# An antibody Fv against the MBD domain of Arabidopsis MBD12

The starting design was an antibody Fv set against the MBD domain of putative methyl-CpG-binding domain protein 12 from Arabidopsis thaliana. Its heavy chain (HC) lay over the target's strands, its light chain (LC) reached a helix, and both met at a loop in between. All structures and binding effects described here were computed, and none was measured.

Target: TCDTWPSIPPIPTGWSRSVHIRSESTKFADVYYFPPSGERLRSSAEVQSFLDNHPEYVREGVNRSQFSFQIPKP

Starting design: VH: EVQLVQSGAEVKKPGSSVKVSCKASGGTFDNSSISWVRQAPGQGLEWMGVILPDIGLTNYAQKFQGRVTITADESTSTAYMELSSLRSEDTAVYYCARSPDTVPTFLSWGQGTLVTVSS VL: NFMLTQPHSVSESPGKTVTISCTRSSGSIRLFYVQWYQQRPGSAPTTVIYENNKRPSGVPDRFSGSIDSSSNSASLTISGLKTEDEADYYCQSAKGNPLYQVFGGGTKLTVL

Predicted complex (target, then binder):
């Protein structure tokens, strides 16, 4: 609980965020977001593309700033 | 084309466990999710849980939390569902279903595995 | 207490049109894809509609799906009913977590 680390933005309601540590390295991980429709989004670019194609989520207030693909570091 | 072939029927005693397998034939689990769904005699479909085999991510229906374990072996393209502490009400046909993405569109279904729990 | 509510049974004559509803108890139907499955006696389910209104290859175009935000429901519509359409039909959608799915209670379609 260190003030020097940026907070991960709150996950939009109905979305999920998952972190998967790669088996070949414990220092690296992949971050995934899942909208309520269930697609797996792997990057900021994929989130943007998804929101461009799904204006219903944008109308609910979902925007790109709510997503962070940064991983915590020791 | 991916076909799902499940292990054969089982008869179990109350209190025991069962492990049902689901093998993908003619393909792999790449970019897919595997769900398990059961159906008691004369009843509807009941979702039990899901696995994303490439990362091992699972989620289970609350009713089965603590009794069900879903696993996958990518090298053999096989998913497994283990249900413990069996009771007579667990008698059902157990299906695996594959979605080609994490969107849960169960486009492929296994043939079903009858599990009978009786004393 | 999340539920997808379907009528227990529906019936209609060959050649006619039937609609099976699936009402979502919470959360907006617009945000969660709805799938529809057909299950004939003794068989595994098969998919007739996915992502609200899409048909897998081989499913006739007389099967269609729709959603209605005002009633918070999805509908499966089968036109030109054939006796082979007699089956149980289930809707399915996410509870709120996209990795948590729920089926409706199922609808028995009788073709008289």
């Amino acid at each position: 609980t260190c003030d020097t680390w940026p907070s991960i933005p709150p996950i939009p309601t109905g979305w999920s965020r998952s972190v998967h540590i790669r088996s070949e390295s414990t220092k690296f991980a992949d971050v995934y977001y899942f909208p309520p429709s269930g697609e797996r989004l792997r990057s900021s670019a994929e989130v943007q593309s998804f929101l461009d194609n799904h204006p219903e989520y944008v109308r609910e207030g979902v925007n790109r700033s709510q997503f962070s693909f940064q991983i915590p570091k020791p | 084309e991916v076909q799902l072939v499940q292990s054969g029927a089982e008869v179990k005693k109350p209190g025991s466990s069962v492990k049902v397998s689901c093998k993908a034939s003619g393909g792999t689990f790449d970019n897919s999710s595997i769900s398990w769904v059961r159906q008691a005699p004369g009843q509807g479909l009941e979702w039990m849980g899901v696995i994303l085999p490439d990362i091992g991510l699972t989620n289970y229906a609350q009713k089965f939390q603590g009794r069900v374990t879903i696993t996958a072996d990518e090298s053999t393209s096989t998913a497994y569902m283990e249900l413990s502490s069996l009771r007579s009400e667990d008698t059902a046909v157990y299906y695996c279903a594959r979605s080609p993405d994490t969107v849960p569109t169960f486009l492929s279904w296994g043939q079903g595995t009858l599990v009978t729990v009786s004393s | 207490n999340f539920m997808l509510t379907q009528p227990h049974s529906v019936s209609e004559s060959p050649g006619k049109t039937v609609t099976i509803s699936c009402t979502r108890s919470s959360g907006s139907i617009r945000l969660f894809y709805v799938q529809w499955y057909q299950q004939r006696p003794g068989s595994a389910p098969t998919t007739v509609i996915y992502e609200n209104n899409k048909r897998p290859s081989g499913v006739p175009d007389r099967f269609s799906g729709s959603i209605d935000s005002s009633s918070n429901s999805a509908s499966l519509t089968i036109s030109g009913l054939k006796t082979e359409d007699e089956a149980d039909y289930y809707c399915q959608s996410a509870k709120g977590n996209p990795l948590y799915q729920v089926f409706g209670g199922g609808t028995k379609l009788t073709v008289l």

Numbering is sequential along each chain, and residues without an HC or LC label belong to the target.

HC Leu52 and HC Leu57 rested on Phe34, HC Ile55 covered His20 and Tyr32, and HC Asp54 formed a salt bridge with Arg40. HC Thr102, HC Val103, LC Phe32, LC Tyr33 and LC Pro98 lined the loop from Pro35 to Arg40. At the helix, LC Leu31 nestled among Glu56, Tyr57 and Glu60, while LC Arg30 paired with Glu60 but sat near the like charge of Arg59.

## Around the central loop

For step 1, LC F32V, Y33L and N97H, the predicted outcome was essentially unchanged affinity. LC Val32 only grazed Pro36, where the phenylalanine had packed, and LC Leu33 exchanged the tyrosine's hydrogen bond to Glu39 for contact with Tyr57. LC His97 preserved a bond to Ser16. A new salt bridge from HC Asp101 to Arg40 may have offset the losses. The starting design stayed.

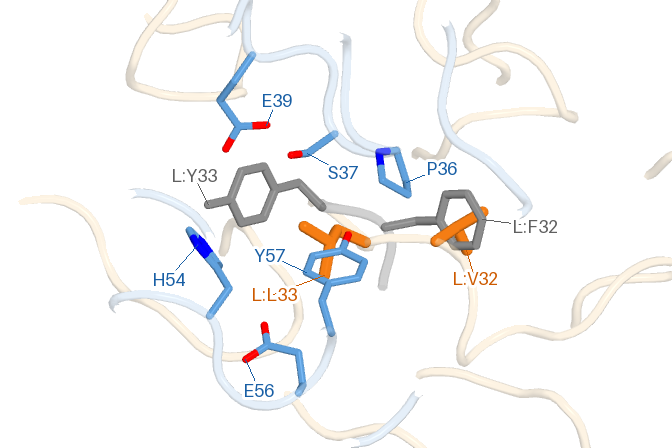
LC Y33L and F32V near Pro36, Ser37, Glu39 and Tyr57, with old side chains gray, new ones orange and target residues blue. Throughout, dashed lines are the polar contacts of just the one model drawn; the text follows the consensus of the predictions, so the two can differ.

In step 2, the model estimated that HC G56D, T102S and V103P boosted binding. HC Ser102 gave up the threonine's contacts with Arg40 but stayed on Phe34 and settled against Gly38, adding a backbone-to-backbone hydrogen bond. Arg40 instead engaged HC Asp101 and the backbone of HC Asn31. HC Pro103 lost the valine's packing on Glu39, and HC position 56 made no lasting contact either way. The smaller serine may fit closer to the loop, though it was not tested alone. All three were carried forward.

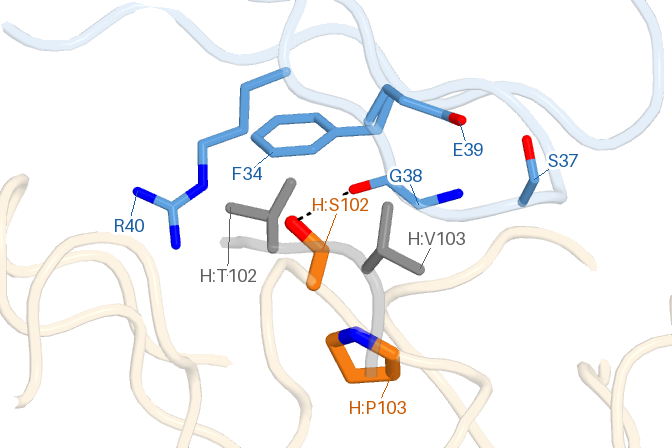
HC T102S and V103P beside Phe34 and the loop from Ser37 to Arg40.

Engineered into the best design so far in step 3, HC P103V with LC Y33H and Y100L left predicted binding about the same. HC Val103 made a backbone hydrogen bond to Gly38, which the proline had only brushed, while LC His33 kept Ser37 but lost Pro36. LC position 100 stayed out of steady contact. The small changes may have cancelled, and none was kept.

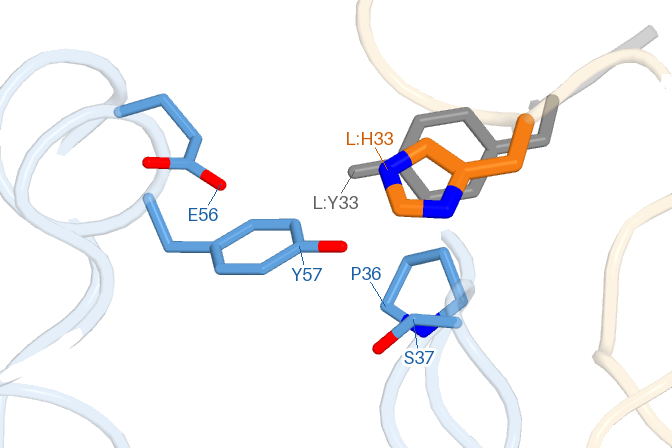
LC Y33H with Pro36, Ser37, Glu56 and Tyr57.

In silico, the affinity of the step 4 variant, HC L52D and S102I with LC N97H, declined sharply. No reliable pose emerged, so only the old contacts offer clues. HC Leu52 had lain against Phe34, a poor neighbour for a carboxylate, and isoleucine lacks the hydroxyl that HC Ser102 had offered to the Gly38 backbone.

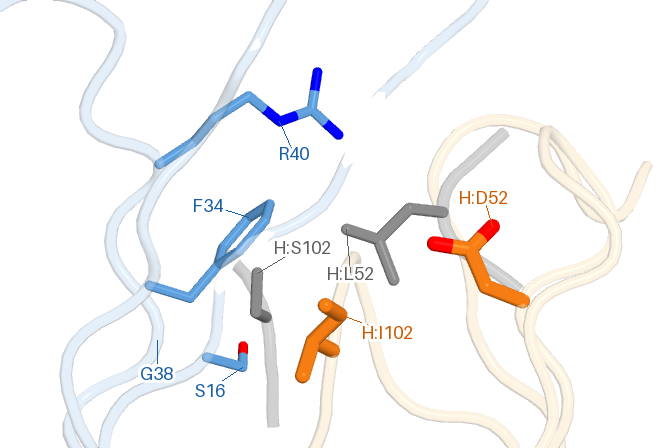
HC S102I and L52D with Ser16, Phe34, Gly38 and Arg40.

When HC D101K, LC F32Q and LC P98Y went in at step 5, predicted affinity fell steeply. The model could not place the Fv with confidence. Lysine put a positive charge where HC Asp101 had paired with Arg40, and tyrosine may have been too large for the niche of LC Pro98 against Phe34, Pro35 and Pro36.

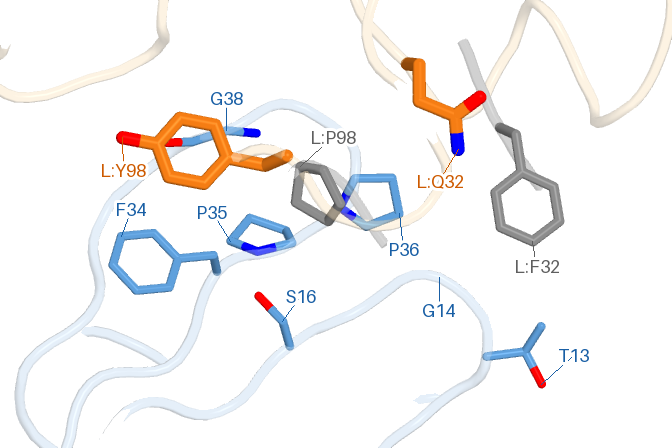
LC P98Y and F32Q near Gly14, Ser16, Phe34, Pro35 and Pro36.

## The flanks of the loop

For step 6, HC P103V with LC R30G and Y100L, the prediction was a gain of affinity. Glycine gave up the salt bridge to Glu60, HC Val103 only skimmed the loop, and LC Leu100 made no steady contact. However, LC Leu31 gained packing on Pro36, and LC Pro98 on Gly38. Step 3 had shared the other two substitutions, which points tentatively to LC R30G, although that step also altered LC Tyr33. Glycine may have let its loop relax or relieved repulsion from Arg59. This became the best design so far.

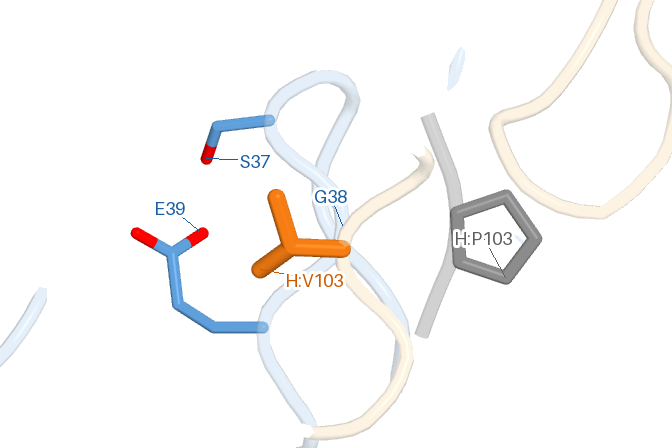
HC P103V beside Ser37, Gly38 and Glu39, with the old binder laid onto the new pose.

The model estimated that HC N31D and LC N97S, in step 7, strengthened binding. The contacts at those positions explain little: HC Asp31 hardly reached Arg40, and LC Ser97 touched Ser16 more lightly than the asparagine had. Elsewhere, HC Ser102 gained a hydrogen bond to the Arg40 backbone, HC Val103 settled on Gly38 and LC Leu31 on Glu56, though HC Asp101 lost its salt bridge. The benefit may have come from overall seating. Both substitutions were carried forward.

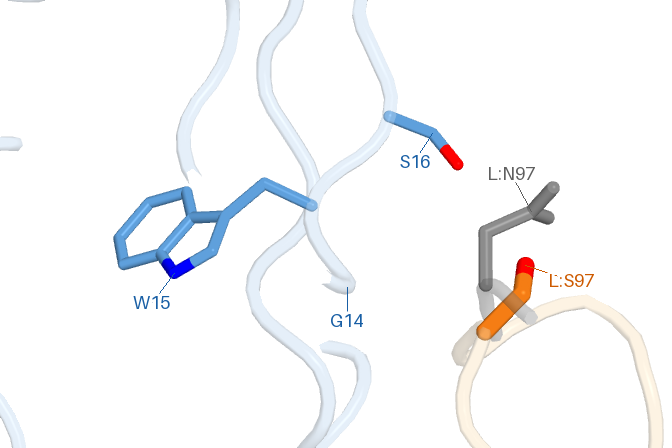
LC N97S next to Gly14, Trp15 and Ser16.

Built into that design in step 8, HC L52E and V103N with LC F32W were predicted to loosen binding greatly. There was no trustworthy pose to inspect. An acid had again replaced the leucine on Phe34, a polar amide the valine on Gly38 and Glu39, and a larger ring the phenylalanine on Pro36. Any of these could have spoiled the fit.

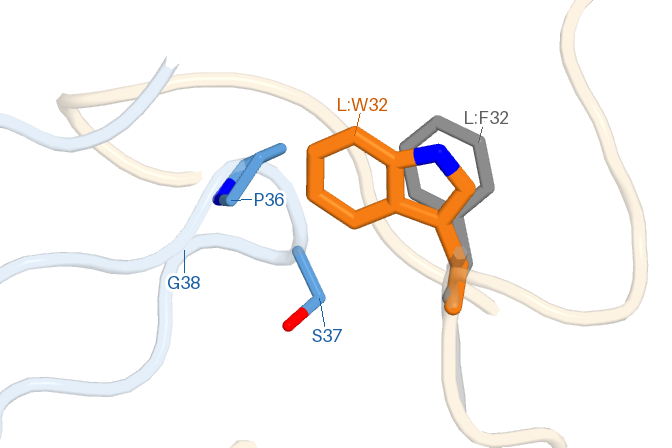
LC F32W near Pro36, Ser37 and Gly38, with the old binder superposed on the new pose.

The computed affinity of the step 9 variant, HC P104T with LC Y33H and K95A, was on par with the best design so far. HC Thr104 hydrogen-bonded to the backbone of Ser37, which the proline had scarcely touched, but LC His33 lost the bond to Glu39 and HC Ser102 its bond to Gly38. LC position 95 had no stable partner before or after. It looked like an even trade and was not kept.

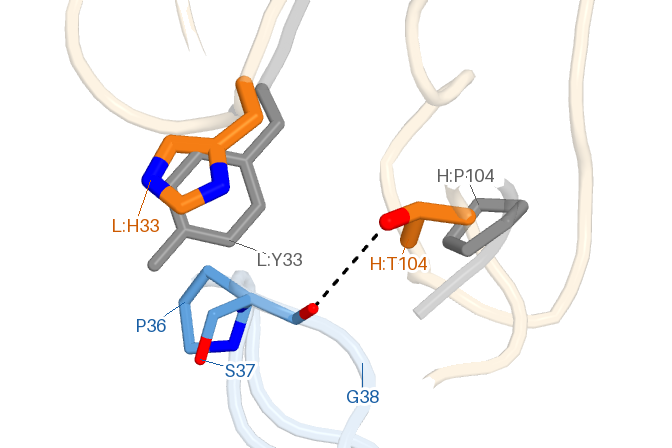
LC Y33H and HC P104T along Pro36, Ser37 and Gly38, with the old binder overlaid on the new pose.

## The helix and the light chain's first loop

With HC L52F, LC L31H and LC Y33H introduced in step 10, predicted affinity dropped a long way. HC Phe52 still met Phe34, and the histidines found new hydrogen bonds, LC His31 to Glu60 and the Thr13 backbone, and LC His33 to Glu56 and Tyr57. But the leucine's packing on Glu56 and Glu60 was gone, as was the tyrosine's bond to Glu39, and HC Ser102 lost Phe34 and its bonds to the loop backbone. The new polar contacts apparently could not compensate.

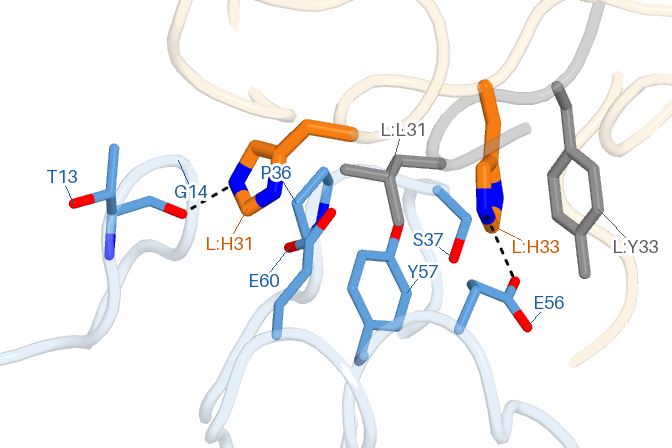
LC L31H and Y33H among Thr13, Pro36, Ser37, Glu56, Tyr57 and Glu60.

For step 11, LC L31M and P98I, the predicted outcome was a large loss of affinity. LC Met31 lay on Thr13 and Pro36, without the leucine's helix packing or backbone hydrogen bond to Tyr57. LC Ile98 kept most of the proline's partners but lost Pro35. Both replacements were nonpolar, which suggests that shape mattered as well as hydrophobicity.

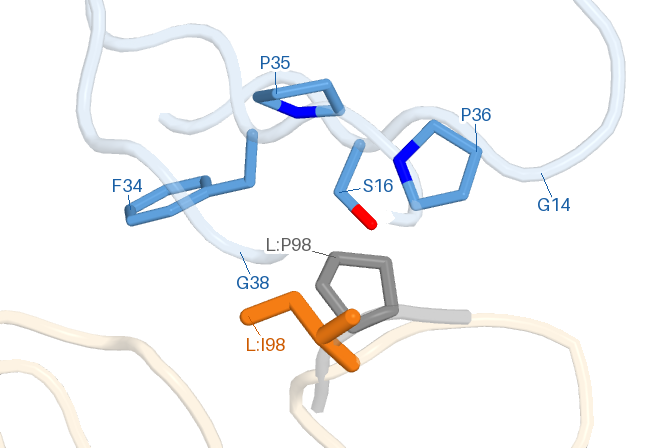
LC P98I with Phe34, Pro35, Pro36 and Gly38.

In step 12, the model estimated that LC G30R and Y33H greatly diminished binding. The arginine recovered its salt bridge to Glu60 and the histidine bonded to Tyr57 in place of Glu39, but the pose shifted and HC Ser102 lost its hold on Phe34, Gly38 and Arg40. Since LC Y33H had been tolerated in steps 3 and 9, the arginine, or the pairing, seems the likelier cause.

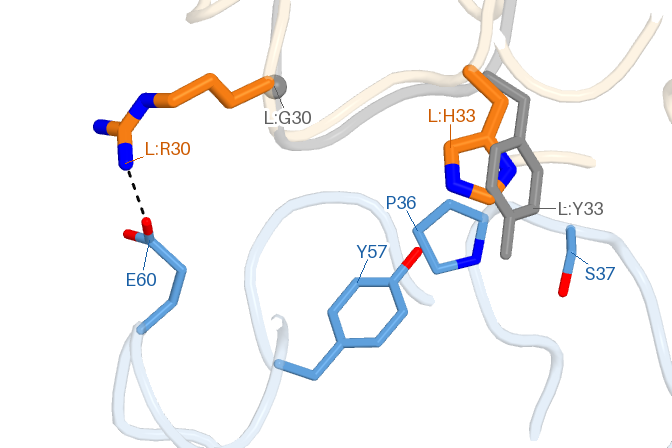
LC Y33H and G30R with Pro36, Ser37, Tyr57 and Glu60, the old binder laid onto the new pose.

Engineered into the best design so far in step 13, HC V103N and LC Y33V weakened modelled binding severely. HC Asn103 merely brushed Ser37, whereas valine had rested on Gly38 and Glu39. LC Val33 touched Pro36 and Ser37 but had no hydroxyl for Glu39. HC Ser102 also lost its bonds to the target backbone, so the grip along this stretch probably slackened as a whole.

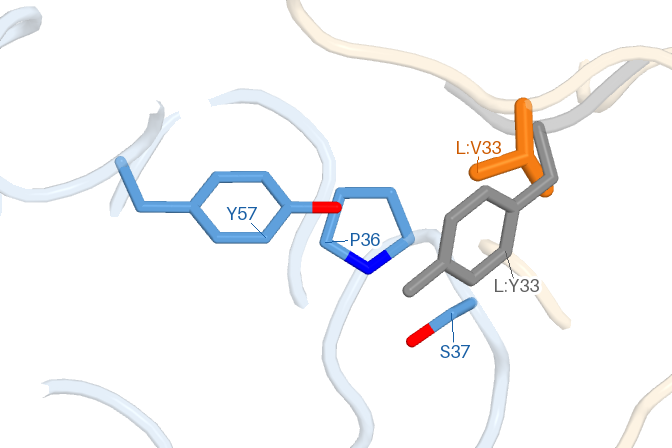
LC Y33V near Pro36, Ser37 and Tyr57, with the old binder superposed on the new pose.

In silico, the affinity of the step 14 variant, HC D54L with LC G30R and L31V, fell far below that of the best design so far. HC Leu54 could not keep the salt bridge to Arg40. LC Val31, perhaps too short to reach the helix, packed only on Pro36, and LC Arg30 made just glancing contact with Glu60. Both ends of the interface seem to have suffered.

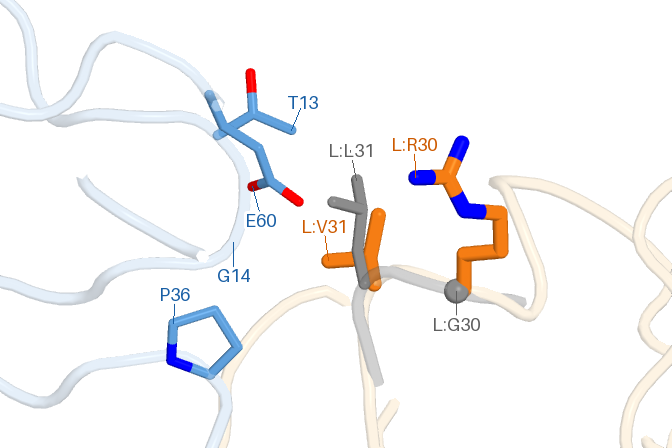
LC L31V and G30R with Thr13, Gly14, Pro36 and Glu60, the old binder overlaid on the new pose.

## Across strands, loop and helix

When HC L52M, HC I55T and LC L31R went in at step 15, expected affinity fell sharply. The model found no convincing pose. Threonine offers less nonpolar surface than HC Ile55 had laid on His20 and Tyr32, and methionine may fit Phe34 less well than leucine. Arginine, despite the nearby glutamates, may not have suited the seat of LC Leu31.

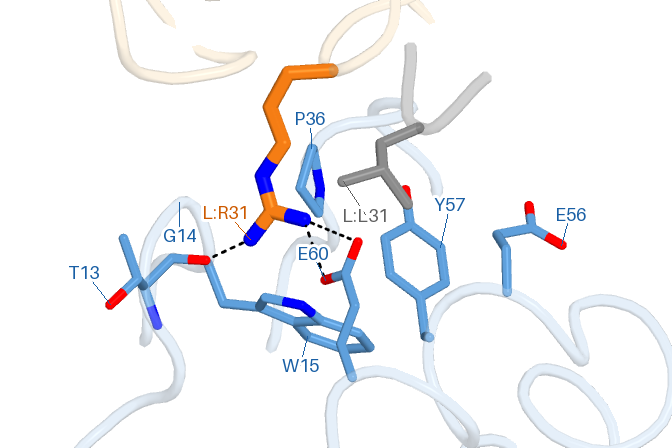
LC L31R with Thr13, Pro36, Glu56, Tyr57 and Glu60.

For step 16, HC V103T with LC Y33H and G96D, the prediction was a slight loss of affinity. HC Thr103 sat more loosely on Gly38 and Glu39 than valine had, LC His33 lost the bond to Glu39, and LC Asp96 stayed peripheral, near Gly14. Threonine keeps valine's branched shape, which may have limited the cost.

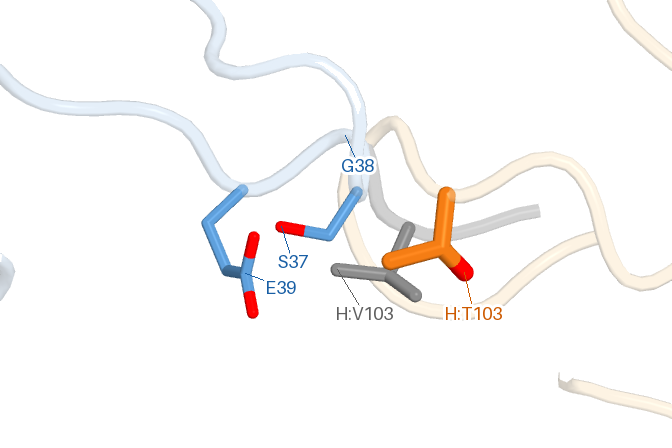
HC V103T beside Ser37, Gly38 and Glu39.

In step 17, the model estimated that HC D31W with LC Y33S and P98Y reduced binding drastically. Without a dependable pose, the cause was uncertain. Tyrosine may again have crowded the proline's niche, serine probably could not span the distance from LC position 33 to Glu39, and tryptophan added bulk near Arg40.

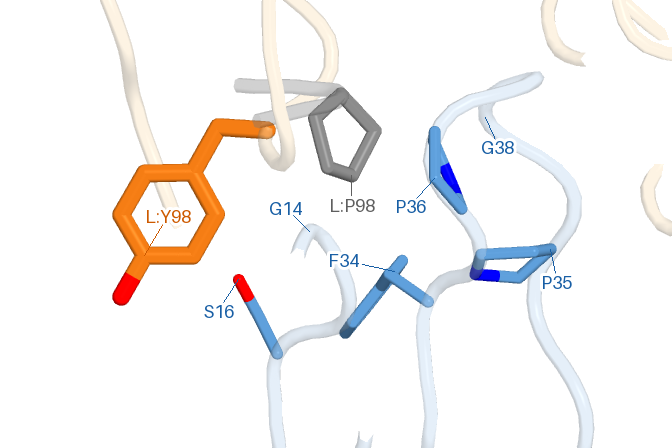
LC P98Y with Ser16, Phe34, Pro35, Pro36 and Gly38.

## The whole interface

The best design overall came from step 7 and carried HC N31D, G56D and T102S with LC R30G, N97S and Y100L. It was predicted to bind far better than the start, with moderate confidence in the modelled interface.

Final design: VH: EVQLVQSGAEVKKPGSSVKVSCKASGGTFDDSSISWVRQAPGQGLEWMGVILPDIDLTNYAQKFQGRVTITADESTSTAYMELSSLRSEDTAVYYCARSPDSVPTFLSWGQGTLVTVSS VL: NFMLTQPHSVSESPGKTVTISCTRSSGSIGLFYVQWYQQRPGSAPTTVIYENNKRPSGVPDRFSGSIDSSSNSASLTISGLKTEDEADYYCQSAKGSPLLQVFGGGTKLTVL

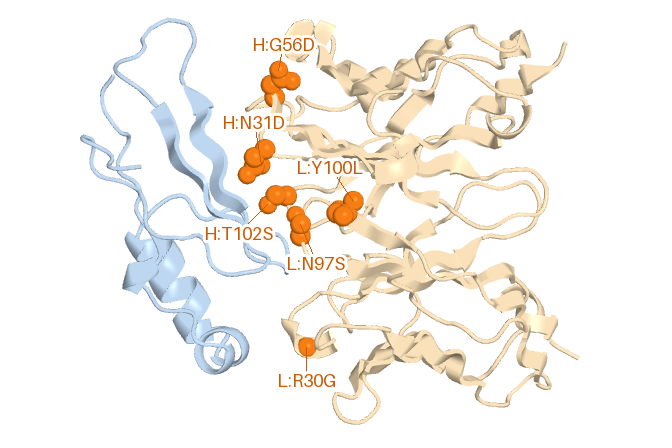
The whole final complex, with the target pale blue, the binder pale orange and side chains that differ from the start as orange spheres.

The predictions favor closely fitting nonpolar side chains: leucines at HC 52 and 57 on Phe34, isoleucine at HC 55 on His20 and Tyr32, proline at LC 98 against Phe34 to Pro36, and leucine at LC 31 on the helix. Along the loop, they favor a small hydroxyl at HC 102 for the target backbone, valine at HC 103, and an acid at HC 54 for Arg40. Phenylalanine at LC 32 and tyrosine at LC 33 suited the loop too, but were sometimes replaceable.

Because substitutions came in groups, each preference is an inference. With that caution, the predictions argue against replacing HC Leu52, LC Leu31 or LC Pro98, and against asparagine at HC 103 or arginine at LC 30. They favor preserving the packing on Phe34 and the helix, and the hold on the loop backbone, over adding polar contacts at their expense.